Side-chain replacements in a minibinder for a DUF4406 protein

The target is a DUF4406 domain-containing protein. Its site is formed mainly by helices and loops, and mixes aromatic, aliphatic and charged side chains.

Target sequence: MKRVYISGPMTGLPDFNYPAFNAEAARLRALGYHVENPAENPEQPCWEDYMKVAIRQMLTCDTIAVLPGWGKSRGAWMEVSIAERVGMKFCEAASIMAPASKPLHVQYIGRLARQVSS

Starting binder: DPYSPEERKMRRLIRVVPRISDRIAAEHGDAAADEFLANLEERVADIDVDDYDTDEELEAEIA

Computed backbone of the complex, before any changes:
């Protein structure tokens, strides 16, 4: 089963963008993924401590999934940089649409069936 | 090459953007680094990363 860490912008956004993080976490959990959502993390004394908790959390995952606007976030760039260097998968969170329960080659079968039927 | 041009661009940016942002923050402060990132999409819109042989060359073009 895939373990997904959600990364994205928080600072300077309404409610620290927590609604976007929480909505995506709920959607991915409904697809069967294990999700690590930093918006659920307990309050920390400073930015560095938030990042330490978040990085530990992220390193338990095989995939980093980014929210819209992540490229404007220094924290998200730090997380993505670390994830890339330790071999985690990188994708836009919204691109994760397949259920986690059975990693078959379903898209190959689906692609072939669509080509034949057209 | 197994990666699309978009994937190659993102992989190069992941390596260079944090280095630029950290340098700007160290030299000019956090607000300047935030502004660099806010404008990053526009700065890189017309860059073909395949035109740059090294990350250092690409970094110099983006910065």
């Amino acid at each position: 089963m895939k373990r997904v860490y959600i990364s994205g912008p928080m600072t300077g956004l309404p409610d620290f963008n927590y609604p976007a993080f929480n909505a995506e976490a709920a959607r991915l959990r409904a697809l069967g993924y294990h999700v690590e959502n930093p918006a659920e993390n307990p309050e920390q004394p400073c930015w560095e401590d938030y990042m330490k908790v978040a990085i530990r959390q992220m390193l338990t995952c095989d995939t980093i999934a980014v929210l819209p606007g992540w490229g404007k976030s220094r924290g998200a760039w730090m997380e993505v940089s670390i994830a890339e260097r330790v071999g985690m998968k990188f994708c836009e969170a919204a691109s994760i649409m397949a259920p986690a329960s059975k990693p078959l080659h379903v898209q190959y079968i689906g692609r072939l069936a669509r080509q034949v039927s057209s | 090459d197994p990666y699309s041009p978009e994937e190659r661009k993102m992989r190069r940016l992941i390596r260079v953007v944090p280095r630029i942002s950290d340098r700007i923050a160290a030299e000019h402060g956090d607000a300047a680094a935030d502004e660099f990132l806010a404008n990053l999409e526009e700065r890189v819109a017309d860059i073909d990363v395949d035109d740059y042989d090294t990350d250092e060359e690409l970094e110099a073009e983006i910065a």

All structures and outcomes here are computed predictions, not measurements. Positions 1 to 63 refer to the binder, and all higher numbers to the target. Each step alters the template, the best design so far, and its replacements are kept only if they improve on it.

Problem 1. Binder L37, in helix 2, rests against target K72, R74 and W77, while L13 grazes W77 and A33 grazes R74. What do L13V, A33S and L37K do?

Solution. Predicted affinity is far lower, and no reliable pose emerges. Lysine probably brings an unwelcome positive charge beside K72 and R74 while giving up leucine's nonpolar packing.

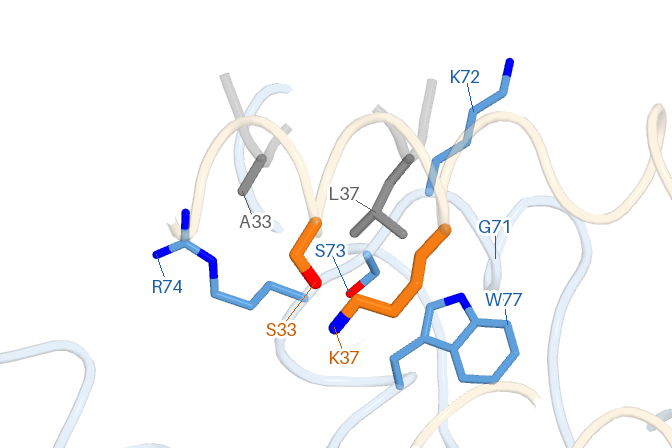
L37K and A33S near target K72, R74 and W77, with old side chains gray, new ones orange and target residues blue. These views use one predicted model apiece and draw its polar contacts as dashes; some don't hold up in repeat predictions, and the text doesn't count them.

Problem 2. D30 lies against R74 and forms a salt bridge with it, D34 brushes R74, and L37 covers K72, R74 and W77. How do D30I, D34S and L37P fare?

Solution. They come out far behind in the prediction. The binder has no dependable placement, plausibly because two acids near R74 disappear and proline distorts helix 2.

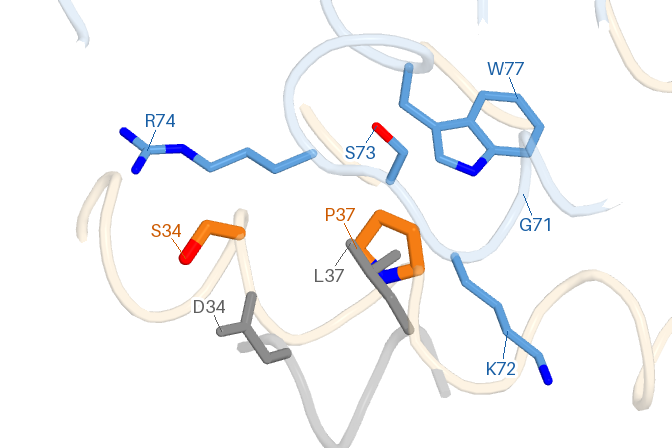
L37P and D34S beside target K72, R74 and W77.

Problem 3. S21 scarcely reaches R74, D30 pairs with it, and L40 leans on W77. What follows from S21I, D30E and L40I?

Solution. The variant is predicted to bind better and becomes the template. I21 lies against R74 and W77, E30 keeps the salt bridge, and I40 meets G71 and L112. E6 gains I109, while M10 loses F90. The added nonpolar surface at 21 may help, though the three effects cannot be separated.

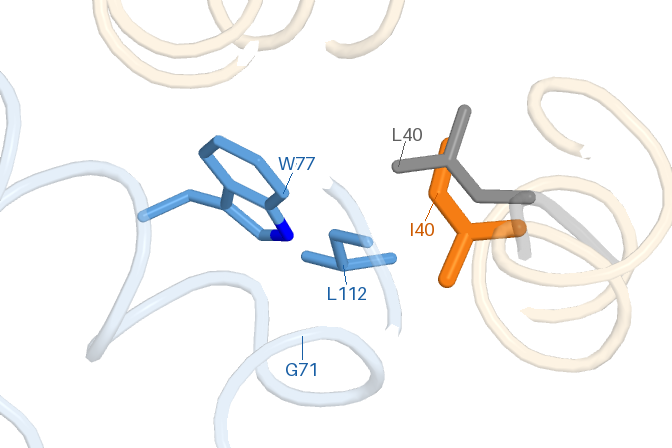
L40I with target G71, W77 and L112, the old binder overlaid on the new pose.

Problem 4. E7 skims Q107 and Y108, M10 nestles among W70, Y108, L112 and A113, and L37 still covers K72, R74 and W77. What happens with E7S, M10F and L37D?

Solution. These replacements are expected to reduce affinity sharply. No convincing complex is found. Aspartate likely cannot supply leucine's packing, and rigid phenylalanine may not fit where methionine bends.

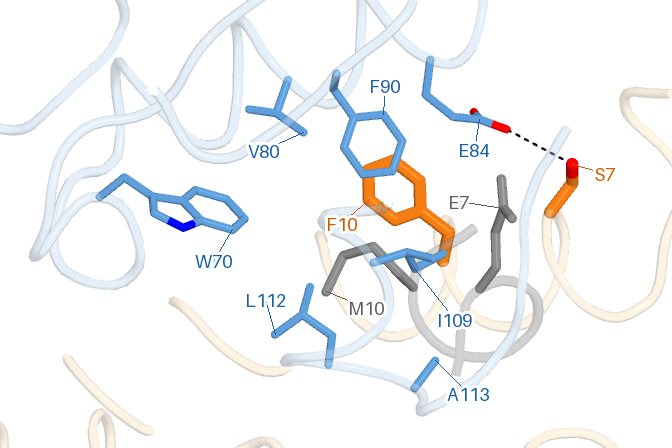
M10F and E7S near target W70, F90, L112 and A113.

Problem 5. K9 rests on A113, E7 skims Q107 and Y108, and A38 grazes K72. How do E7D, K9G and A38S compare with the template?

Solution. Predicted affinity is lower. The binder shifts, D7 and G9 make no lasting contact, and S38 still grazes K72. E6 loses I109 and A113, and L13 loses L112. Glycine removes a packing side chain and may loosen helix 1.

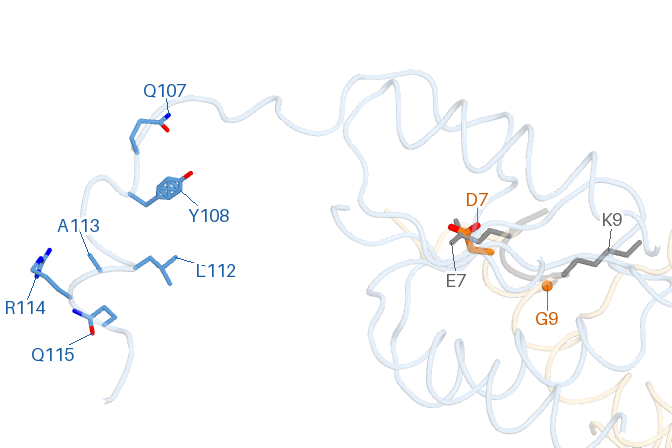
K9G and E7D near target Q107, Y108 and A113.

Problem 6. L13 sits against L112, L37 spans K72, R74 and W77, and loop residue D48 brushes Q115. What results from L13F, L37A and D48E?

Solution. The design is predicted to bind much worse and lacks a trustworthy pose. Alanine suits helices and adds no charge, so lost bulk at 37 may be harmful in itself, although the other replacements could contribute.

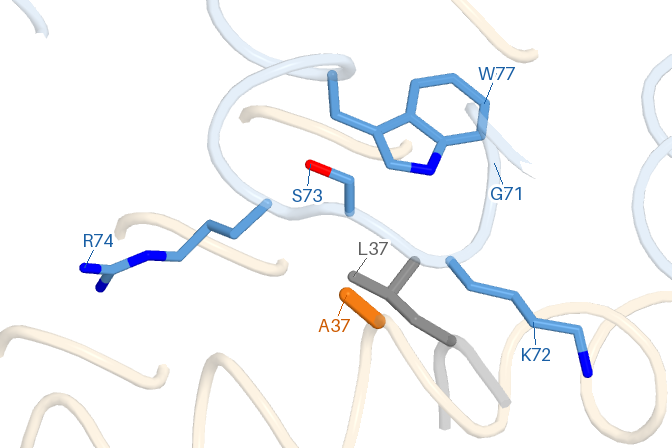
L37A facing target K72, R74 and W77.

Problem 7. E6 contacts I109, A113 and R114, E7 skims Q107 and Y108, and I40 meets G71 and L112. What do E6M, E7Q and I40E bring?

Solution. In the prediction they come out far behind. M6 and Q7 hold no stable contact, and E40 lies on W77 while L37 loses that ring. M10 and I14 gain F90, and A38 gains a backbone hydrogen bond with K72. Placing a charge against tryptophan and losing E6's contacts may outweigh those gains.

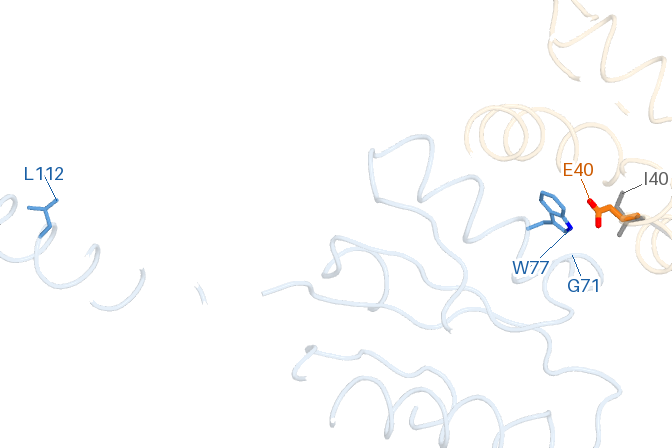
I40E among target G71, W77 and L112.

Problem 8. I14 presses on V80 and E84, L37 on K72, R74 and W77, and D46 just reaches V116. What is the effect of I14Y, L37R and D46E?

Solution. A large reduction in affinity is expected. The pose is unresolved; tyrosine may crowd the target helix, and arginine probably suits the basic surroundings of 37 no better than lysine.

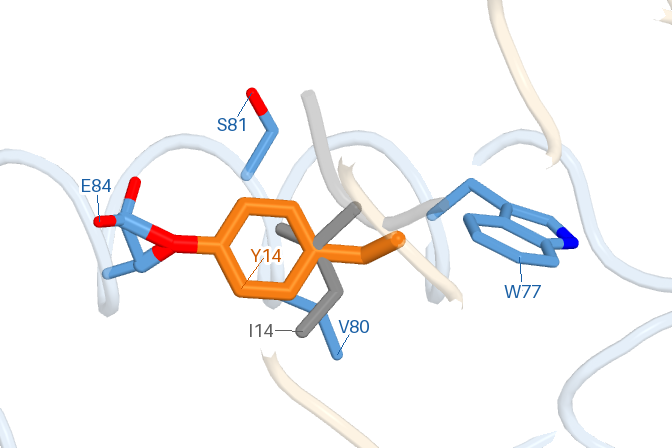
I14Y near target W77, V80, S81 and E84.

Problem 9. D1 has no regular partner, I40 meets G71 and L112, and A45 shares a backbone-to-backbone hydrogen bond with V116. How do D1S, I40L and A45E fare?

Solution. Predicted affinity is higher, making this the new template. L40 returns to W77, M10 regains F90, and E30 now lies against R74. S1 stays free, E45 only brushes R114 and V116, and E6 loses I109. Restored packing on the aromatic rings is a plausible cause, though no replacement is tested alone.

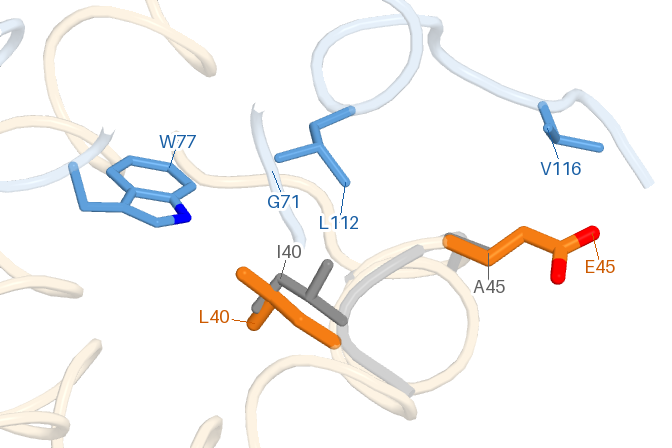
I40L and A45E with target G71, W77, L112 and V116.

Problem 10. R11 makes no persistent contact, E30 pairs with R74, and E45 brushes R114 and V116. What follows from R11A, E30Q and E45M?

Solution. The variant comes out far behind in the prediction, with no credible pose. Glutamine has glutamate's size without its charge, which suggests that the lost salt bridge contributes.

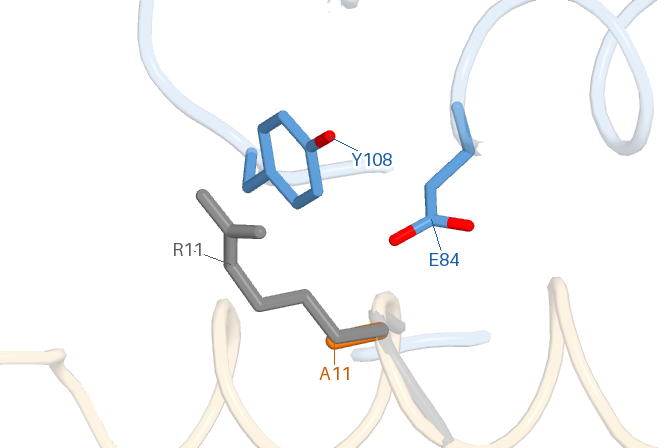
R11A near target E84 and Y108, overlaid on the template's pose.

Problem 11. L13 touches L112, E30 pairs with R74, and L37 covers K72, R74 and W77. What happens with L13F, E30V and L37Q?

Solution. Much worse binding is predicted, and the binder cannot be placed reliably. Valine cannot form a salt bridge, and glutamine is probably too polar to stand in for leucine.

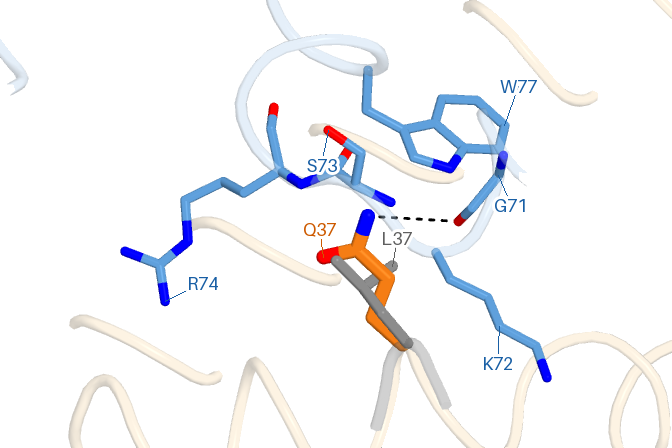
L37Q beside target K72, R74 and W77.

Problem 12. E30 pairs with R74, L40 leans on W77, and E41 rests on L112. What do E30D, L40A and E41L do?

Solution. Predicted affinity is much lower. D30 keeps the salt bridge and adds a backbone hydrogen bond with R74, and L41 reaches W70, G71 and W77. R11 pairs with E84, and I14 gains S81. However, A40 merely grazes G71 and L37 loses W77, suggesting that the new contacts cannot replace the original leucine pair on that ring.

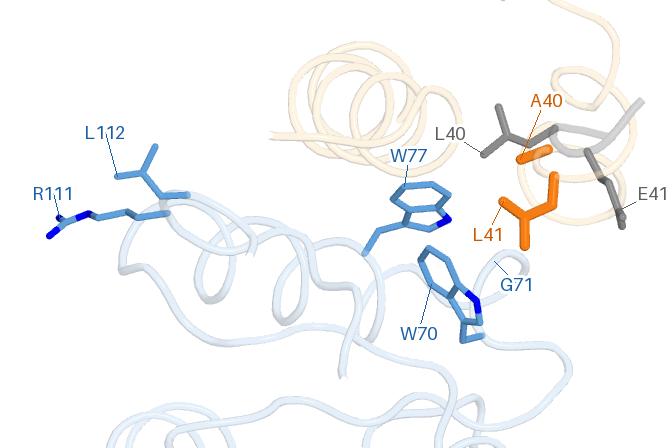
E41L and L40A near target W70, G71, W77 and L112.

Problem 13. M10 fits against W70, F90 and A113, L37 against K72, R74 and W77, and D46 skims V116. How do M10F, L37Q and D46V compare?

Solution. They are expected to reduce affinity greatly. With no dependable pose, the cause is uncertain, but polarity at 37 and a rigid ring at 10 are both candidates.

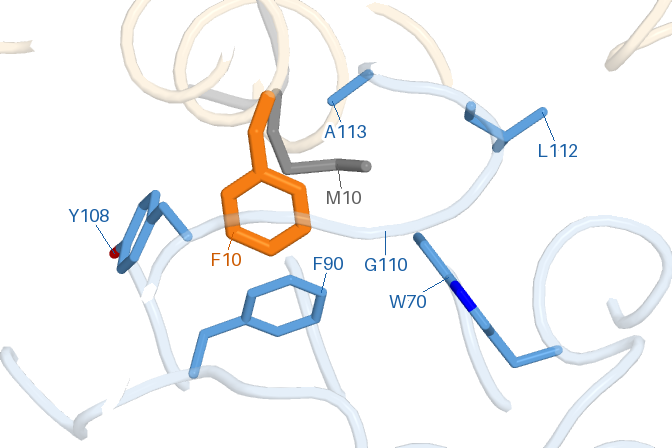
M10F near target W70, F90 and A113, overlaid on the template's pose.

Problem 14. E6 touches A113, E30 pairs with R74, and L37 spans K72, R74 and W77. What results from E6M, E30D and L37E?

Solution. The prediction puts this design far behind and settles on no pose. An acid at 37 might seem to complement K72 and R74, but their hydrocarbon stems and W77 apparently favor a nonpolar partner.

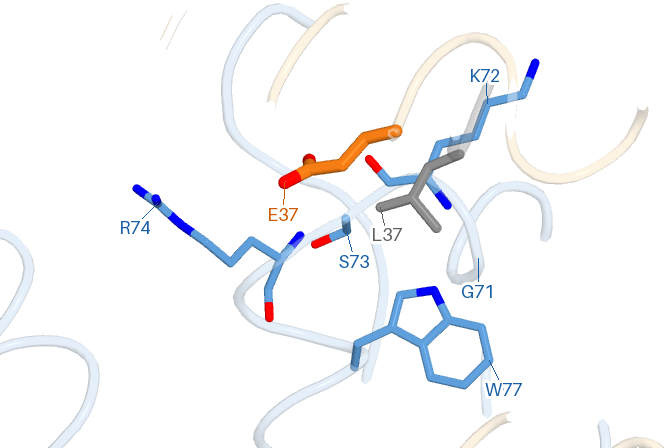
L37E facing target K72, R74 and W77.

Problem 15. L13 contacts L112, P18 sits on W77 and S81, and L37 covers K72, R74 and W77. What do L13W, P18Y and L37D bring?

Solution. Binding is predicted to be far worse, with no clear docking arrangement. Aspartate again removes nonpolar surface at 37, and two large rings may crowd the contact face of helix 1.

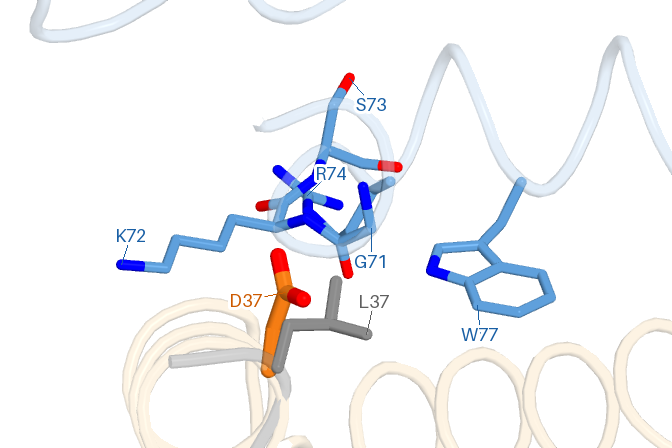
L37D near target K72, R74 and W77, overlaid on the template's pose.

Problem 16. I14 presses on V80 and E84, D34 forms a salt bridge with R74, and I47 brushes Q115. How do I14N, D34H and I47N fare?

Solution. Predicted affinity is far lower, and no reliable complex emerges. Asparagine probably weakens packing on V80, while histidine removes a negative charge beside R74.

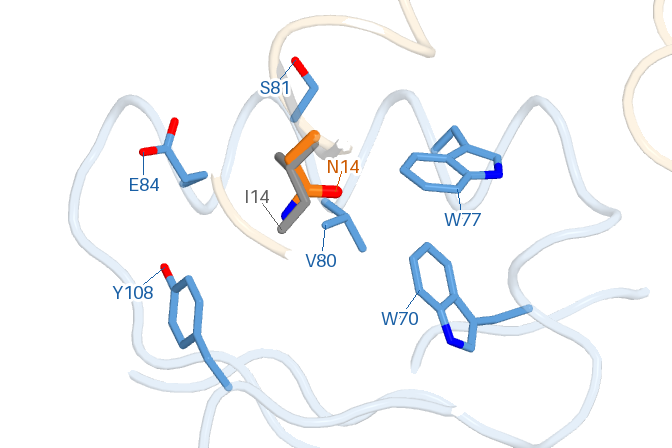
I14N near target W77, V80 and E84, overlaid on the template's pose.

The best design comes from step 9 and is predicted to bind far better than the start. It carries D1S, S21I, D30E and A45E, with leucine restored at 40.

Final binder: SPYSPEERKMRRLIRVVPRIIDRIAAEHGEAAADEFLANLEERVEDIDVDDYDTDEELEAEIA

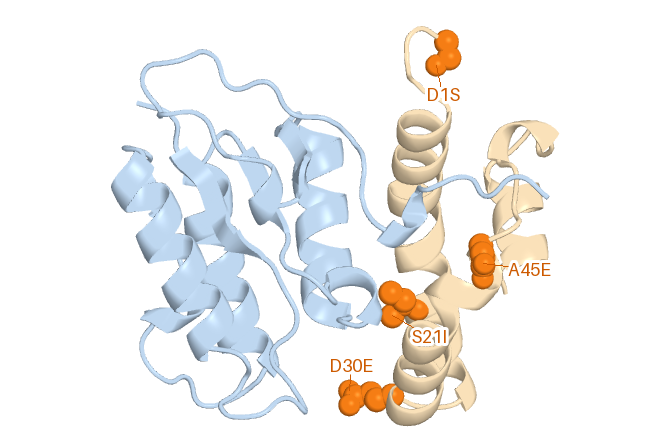
The final complex, with the target pale blue, the binder pale orange and side chains that differ from the start as orange spheres.

The predictions favor nonpolar side chains around target W77, supplied by binder V17, P18, I21, L37 and L40. Leucine at 37 has the most consistent support, although it is never replaced alone. They also favor acids at binder 30 and 34 for target R74, methionine at 10 against W70 and F90, and isoleucine at 14 against V80 and E84. Binder E6, K9, L13 and E41 add packing on target L112 and A113.

The predictions argue against charged, polar, small or helix-breaking residues at 37, an acid or alanine at 40, uncharged residues at 30 and, more tentatively, glycine or bulky rings along helix 1. Extra contacts elsewhere do not appear to compensate for pulling L37 off W77.